# Side-chain changes in a minibinder for NIS_0363

Our target is NIS_0363, a UPF0763 protein from Nitratiruptor sp. Its site combines strands that offer backbone hydrogen bonds with a helix rich in leucine and isoleucine.

Target sequence: MNIEKSNGKSLMTKINNLAKELGIENPQGVTIVRLEDTEDPNKKTLELVQGSWESKAPWFVIDKEEKVHVLSTLESILHLIRSLNEAKYENFNLKLEKAILENLPIDFNDVWVVAMSEIQKRLTESKNKNLLDIDIKKLVKDIKKHHPNLFMQLKDLQFPPQGHQ

The starting binder, 85 residues long: GATLIIIPSPNGDAYVLIQPPSSPDTPYFIFPVDDENPPEKLLAQIQALLAALEEMYEEEPSEEIEELIDLAEEIIDELEDFLNN

Here is the predicted structure of the unmutated complex.
């Protein structure tokens, strides 16, 4: 057993997990720097722990409290946040698809077109235009209420008549 | 070595403005990633950075500072959208 590694092992595990979440394929090759105090309380310095000052991948910064930070440009942070928003919108679409399918649509695409039209209408009426304020389950219930012909009914799920019913 | 400048935040948060030797024309910033609610903390940090950039612009206008202001404003808009604010 290596006691020296046990003290830093949870920190390296945290950095490896964050590197994977950021899409870095070689987490063990990432640049890691330590944030150190200077005699000026408004200035700090970086000391290289691992990697290279010339690395283009995101750098990880370890502060005195052993918390992990990411060193990045504003362009890279903007790209990351936009990617998070894109994932949020894709998650919304997947949840909508699931909610529509759970209500037994006769033709999925017909319901989808109505749902997209209703979503667009609600976004036009909202000043903040935030898609994810929409209650998906309520939206599909409202569609089913106003367009019952687009969904199977209990009577539609019964066996076809065979002359004795 | 890199030289770091800390920009104080009204809420006790500190930003570090970095100008590393290998990329002197492109400023780098440090953002927390292991605190609870990182998007809320990031929003507060970018808002503090924007205020500092606007003060710097008033004292010495430049296209570089204007571009950073525009980026910070876009990040704030995207973060508020992410947080449903």
């Amino acid at each position: 057993m290596n006691i020296e590694k046990s003290n830093g092992k949870s920190l390296m595990t945290k950095i490896n997990n964050l590197a994977k979440e950021l899409g870095i394929e070689n987490p063990q090759g990432v640049t890691i720097v330590r944030l150190e105090d200077t005699e000026d309380p408004n200035k700090k310095t970086l000391e290289l722990v691992q990697g290279s000052w010339e690395s283009k991948a995101p750098w990880f910064v370890i502060d005195k409290e052993e918390k992990v930070h990411v060193l990045s440009t504003l362009e890279s942070i903007l790209h990351l946040i936009r990617s998070l928003n894109e994932a949020k919108y894709e998650n919304f679409n997947l949840k909508l698809e699931k909610a529509i399918l759970e209500n037994l649509p006769i033709d999925f695409n017909d319901v989808w077109v109505v749902a997209m039209s209703e979503i667009q209408k609600r976004l036009t009426e909202s000043k903040n235009k935030n898609l994810l304020d929409i209650d998906i389950k309520k939206l599909v219930k409202d569609i089913k209420k106003h367009h019952p012909n687009l969904f199977m009914q209990l009577k539609d799920l019964q066996f076809p008549p065979q002359g004795h019913q | 070595g890199a030289t770091l400048i800390i920009i104080p935040s009204p809420n006790g948060d500190a930003y570090v403005l970095i100008q590393p030797p290998s990329s002197p024309d492109t400023p780098y910033f440090i953002f927390p990633v292991d605190d609870e609610n990182p998007p809320e903390k990031l929003l507060a940090q970018i808002q503090a950075l924007l205020a500092a950039l606007e003060e710097m612009y008033e004292e010495e206008p430049s296209e570089e500072i204007e571009e950073l202001i525009d980026l910070a404003e876009e990040i704030i808009d995207e973060l508020e959208d992410f947080l449903n604010n």

All the structures and shifts in binding we discuss are computed, not measured. We compare each mutant with the baseline, the best design so far. Residues belong to the binder unless identified as the target's.

## I6→R and L42→Y

With I6→R and L42→Y, the mutant ranks about level with the start. R6, on the first strand, stays against target N42 and adds a backbone hydrogen bond to it. Y42 loses leucine's faint contact with target I81 and I77. We keep neither change.

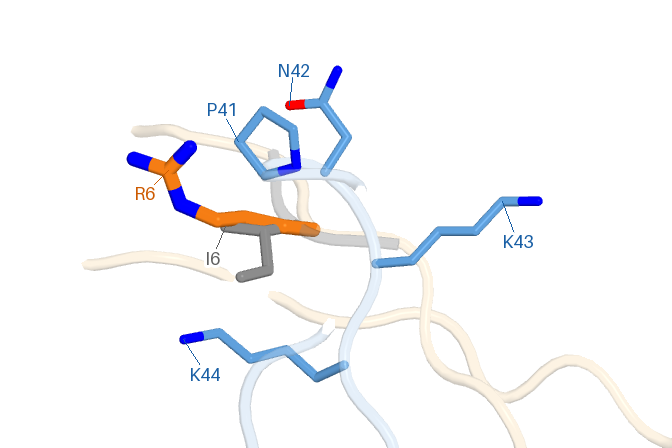
I6→R beside target P41 to K44, with the old side chain gray, the new orange and the target blue. Throughout, dashed lines are the polar contacts of just the one model drawn; only those that persist from model to model count as bonds in the text.

## L4→I and D34→E

L4→I with D34→E leaves the ranking essentially unchanged. I4 pairs its backbone with target K44, and E34 preserves the salt bridge to target K14, while V33 loses its backbone bond to target V68. The baseline stays.

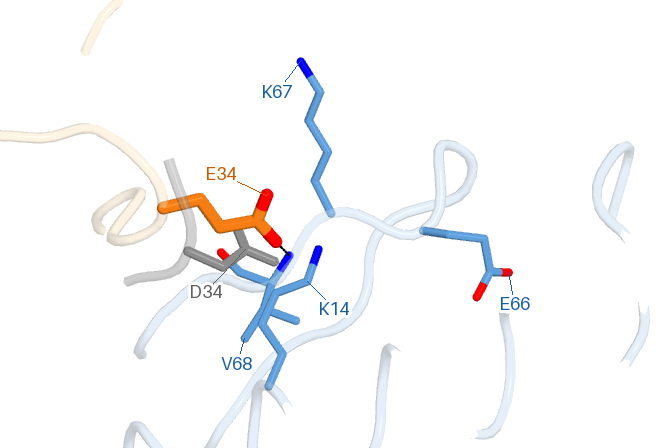
D34→E near target K14, K67 and V68.

## F29→K and I30→F

The mutant carrying F29→K and I30→F ranks far worse. On the third strand, K29 keeps the backbone bond to target S72 but leaves target L74 for I77. F30 retains isoleucine's partners. A charge against this hydrophobic patch is plausibly costly, though the bulkier F30 may contribute.

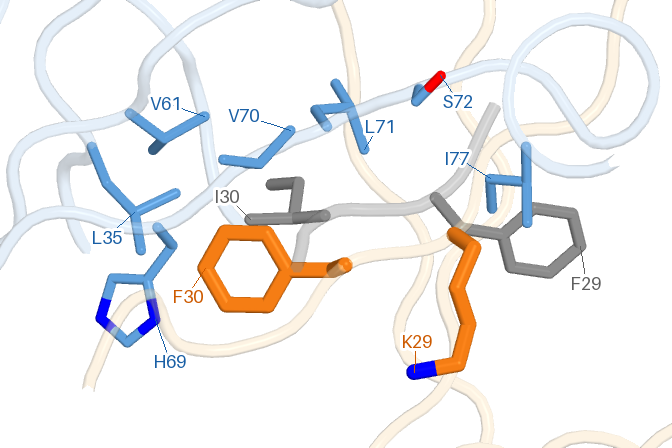
F29→K and I30→F among target V61, H69, L71 and I77.

## A2→P and I6→V

Together, A2→P and I6→V score above the baseline. Alanine simply rested against target L46; P2 makes backbone hydrogen bonds with target T45 and L46 and touches target W53. V6 adds a backbone bond to target N42 and extends its contacts to target K43 and K44. The strand appears better seated, and both changes carry forward.

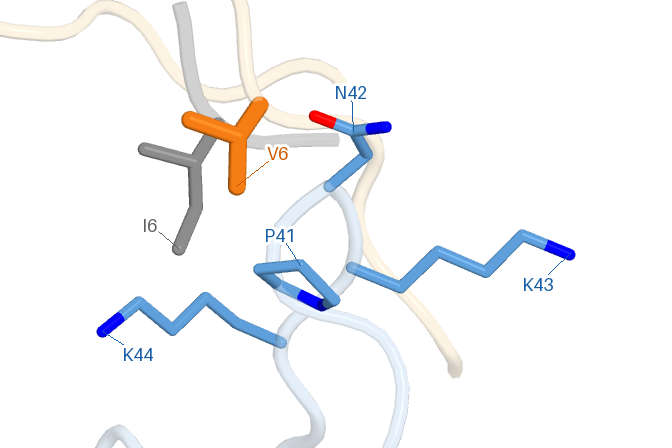
I6→V alongside target N42, K43 and K44.

## A72→V and D81→E

A72→V plus D81→E ranks about the same as this new baseline. V72 firms up a marginal contact with target L74. E81 keeps its bonds to target K88 and Y89 and leans against target N85, but S22 and T26 lose contacts. Neither change is retained here.

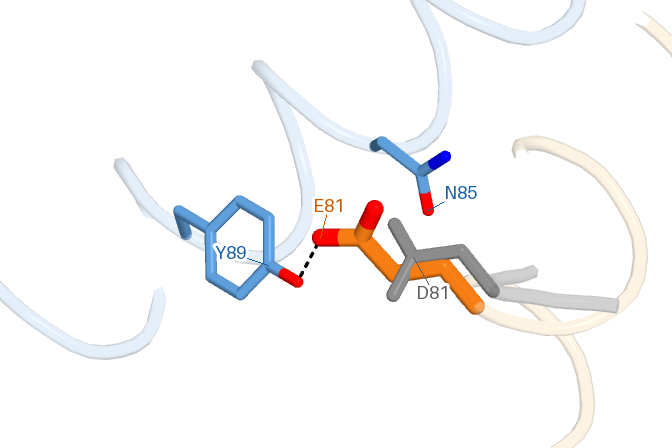
D81→E beside target N85 and Y89.

## I75→Y and N84→T

By the model, I75→Y with N84→T is less likely to bind. I75, on the second helix, nestles among target L74, I77 and L78, whereas tyrosine reaches only target L74. T84 loses what were just glancing contacts. A poor fit for the large ring seems the likelier cause.

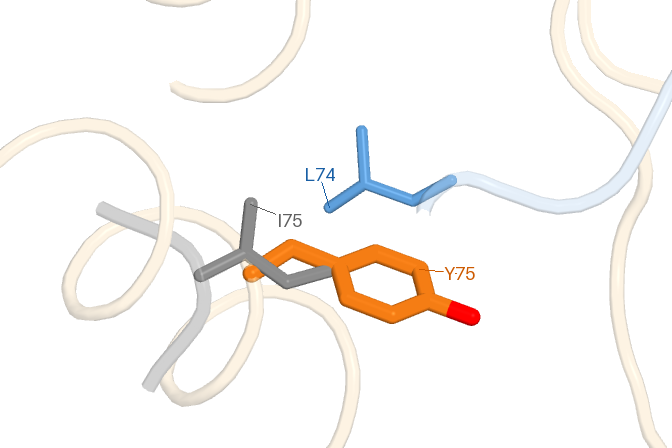
I75→Y near target L74, with the old binder overlaid on the new pose.

## S22→G and P27→A

Making S22→G and P27→A has no clear effect on rank. Glycine gives up serine's contacts with target E54, S55 and K56, and position 27 remains peripheral. Those loop contacts appear dispensable here, and the baseline holds.

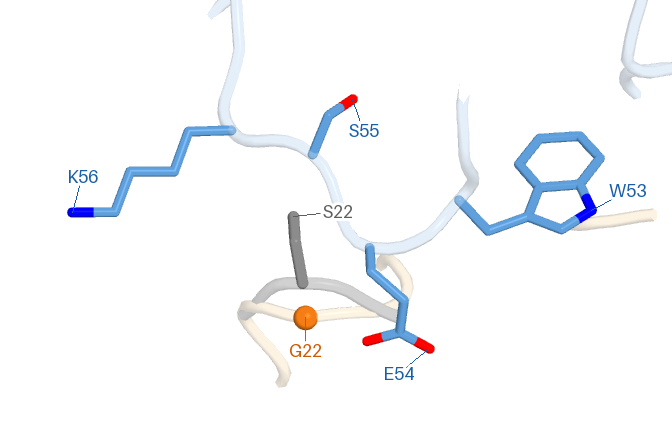
S22→G by target W53 to K56.

## V33→M and N37→F

V33→M and N37→F score about even with the baseline. M33 reaches target L18 and L80 but loses valine's backbone bond to target V68. Previously marginal, position 37 now meets target I81 and L84. Gains and losses may cancel, and we keep neither.

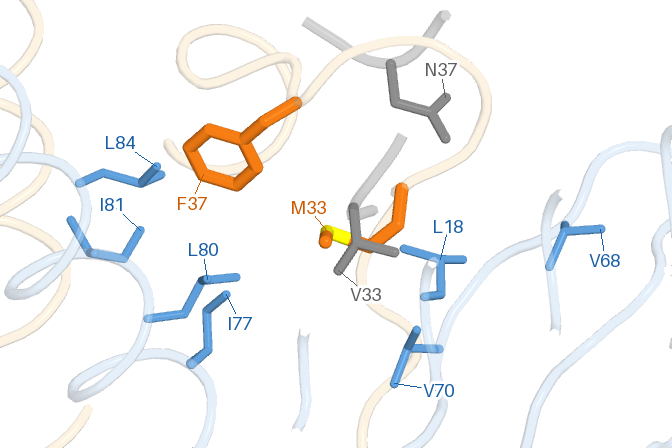
V33→M and N37→F with target L18, L80, I81 and L84.

## K41→Q and L71→M

The ranking hardly moves with K41→Q and L71→M. Position 41 has no stable partner before or after, and methionine covers target L74 and E75 just as leucine does. The baseline stands.

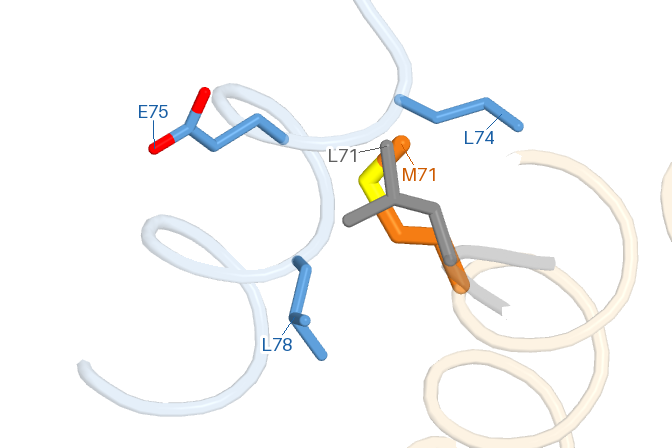
L71→M near target L74, E75 and L78.

## S22→G and T26→Y

Pairing S22→G with T26→Y gives another approximate tie, so neither is adopted. Glycine again releases the target's loop, and tyrosine only grazes target T73, where threonine sat snugly.

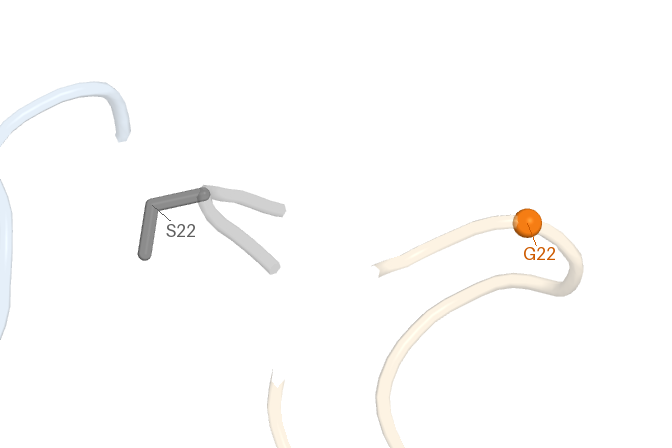
S22→G, with the old binder overlaid on the new pose and no target residue near enough to draw.

## D81→E and N84→G

With D81→E and N84→G, the mutant ranks better. The longer E81 retains its hydrogen bonds while lying against target N85 and Y89. Where asparagine brushed target N130 and L131, G84 forms a backbone bond with target K129, perhaps thanks to glycine's flexibility. D81→E brought no gain alongside A72→V, which hints at a role for glycine, but neither change is tested alone. Both join the baseline.

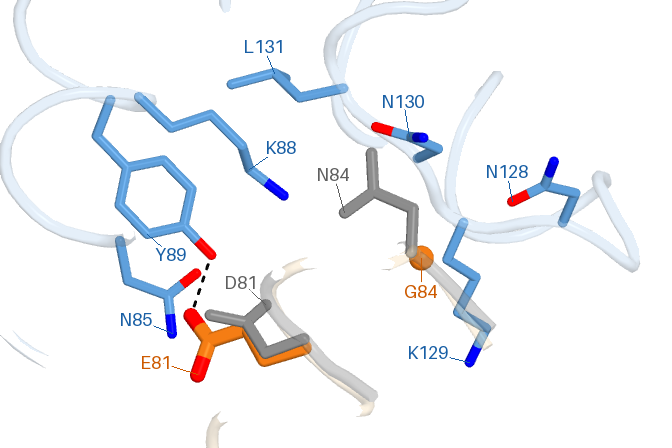
D81→E and N84→G near target N85, K88, Y89 and K129.

## V6→Q and P27→T

V6→Q with P27→T scores on a par with the baseline. Q6 loses valine's contacts with target K43 and K44 but keeps the backbone bond to target N42, suggesting some freedom in this side chain. T27 stays at the fringe. Neither carries forward.

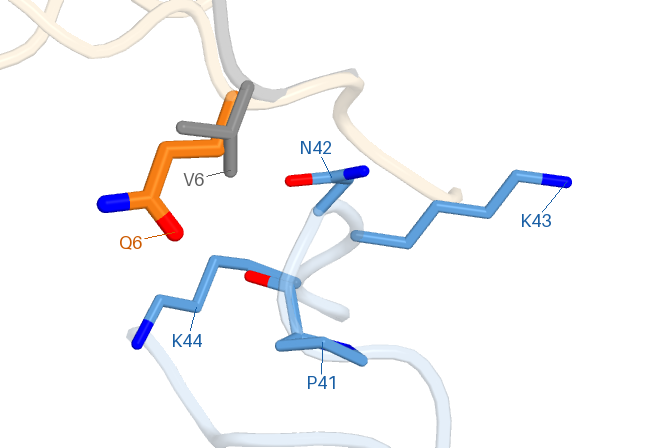
V6→Q beside target P41 to K44.

## D34→E and P39→F

The model finds D34→E with P39→F more likely to bind. E34 keeps the salt bridge to target K14 and adds hydrogen bonds with target V68 and H69. Proline had no lasting contact, whereas F39 lies against hydrophobic target I81 and L84. Earlier mutants containing E34, or reaching that patch through F37, only tied, so we cannot assign the credit. We keep both.

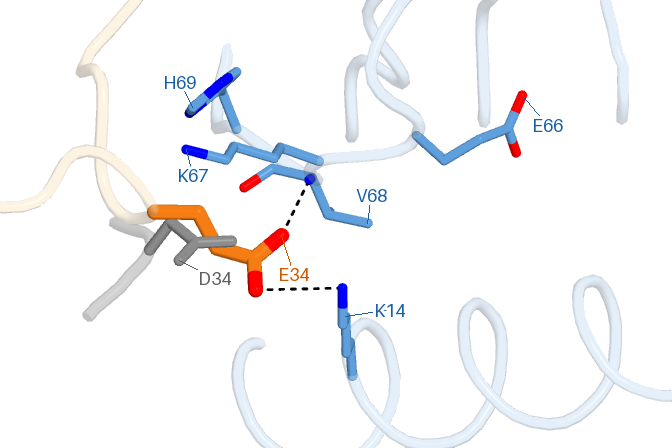
D34→E among target K14, K67, V68 and H69.

## Y28→H and L79→F

Y28→H and L79→F score slightly below the baseline. Histidine holds on to target L71, S72 and T73, but loses tyrosine's hydrogen bond to the target A57 backbone and its contact with target W59. F79 meets target I81 as leucine did. The shorter reach at 28 may explain the dip.

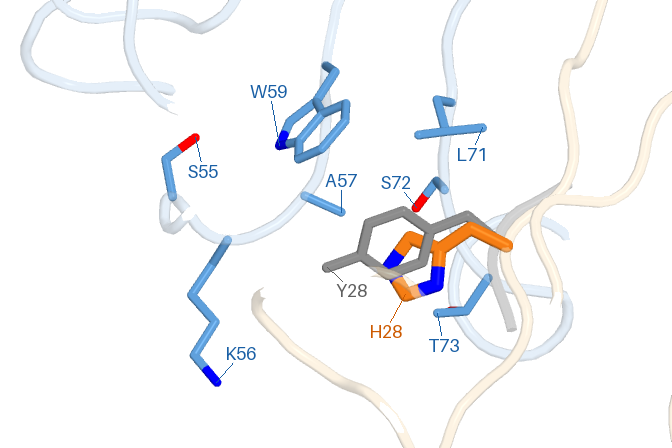
Y28→H near target A57, W59 and L71.

## F29→I and E74→M

Combining F29→I with E74→M ranks worse. Like lysine earlier, I29 trades target L74 for I77. M74 still touches target L78 but cannot form glutamate's salt bridge to target R82. Either loss could matter.

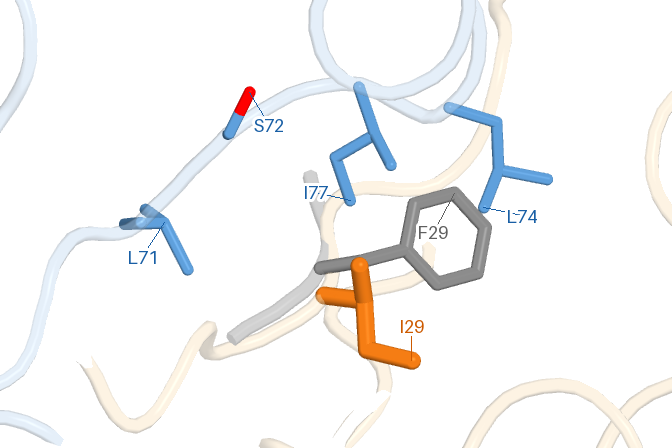
F29→I beside target S72, L74 and I77.

## S22→G and F29→L

With S22→G and F29→L, the mutant ranks slightly worse. Leucine also shifts from target L74 to I77, while glycine sheds contacts with target W53 to K56. Since S22→G was tolerated on an earlier baseline, the missing ring is the stronger suspect.

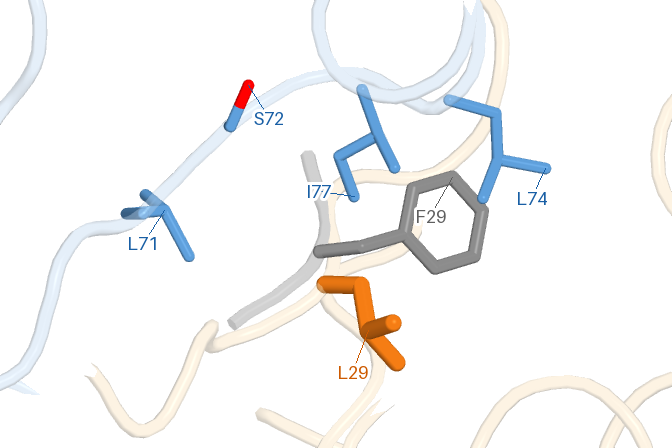
F29→L beside target S72, L74 and I77.

## T3→E and L4→V

T3→E with L4→V scores below the baseline. E3 turns a contact with target K43 into a salt bridge, and V4 keeps the backbone bond to target K44 while adding target L35. These local contacts do not explain the drop, although I5, L17 and S22 lose interactions elsewhere.

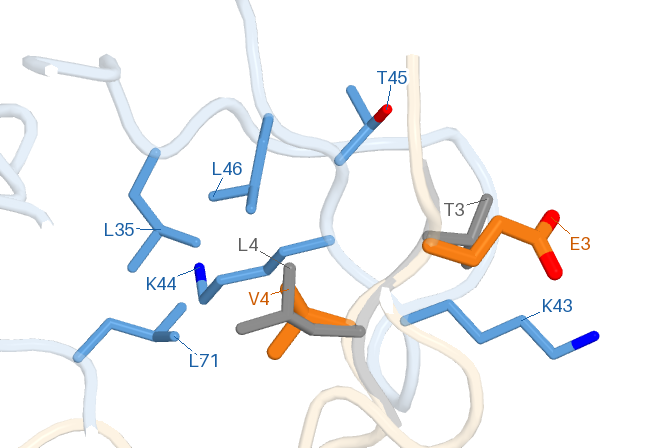
T3→E and L4→V near target L35, K43, K44 and L46.

## What this target wants from a binder

The best design overall carries A2→P, I6→V, D34→E, P39→F, D81→E and N84→G. It ranks far better than the start, and its interface is predicted with confidence.

Its sequence: GPTLIVIPSPNGDAYVLIQPPSSPDTPYFIFPVEDENPFEKLLAQIQALLAALEEMYEEEPSEEIEELIDLAEEIIDELEEFLGN

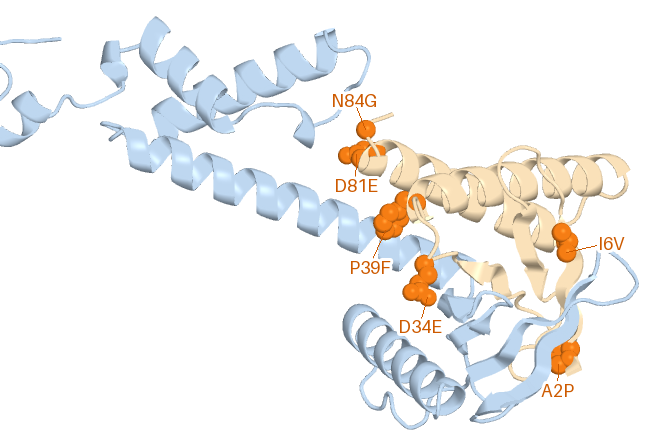
The final complex, with the target pale blue, the binder pale orange and side chains that differ from the start as orange spheres.

The predictions favor backbone pairing: P2, L4 and V6 with target L46, K44 and N42, and F29 and F31 with target S72 and V70. They also favor aromatic side chains, with Y28 reaching target A57 and W59, and F29 against target L74.

Along the target's helix, the favored design supplies hydrophobic residues at 39, 49, 71, 75, 79 and 82. Glutamates border them, with E34 at target K14, E74 and E78 at target R82, and E81 at target Y89. G84 offers its backbone to target K129.

The changes to avoid, though each was tested only in a pair, are replacing F29, especially with lysine, putting a bulky ring at 30 or 75, removing the charge at 74, and combining E3 with V4. Shortening Y28 may carry a slight cost. Extra contacts alone do not reliably improve predicted binding.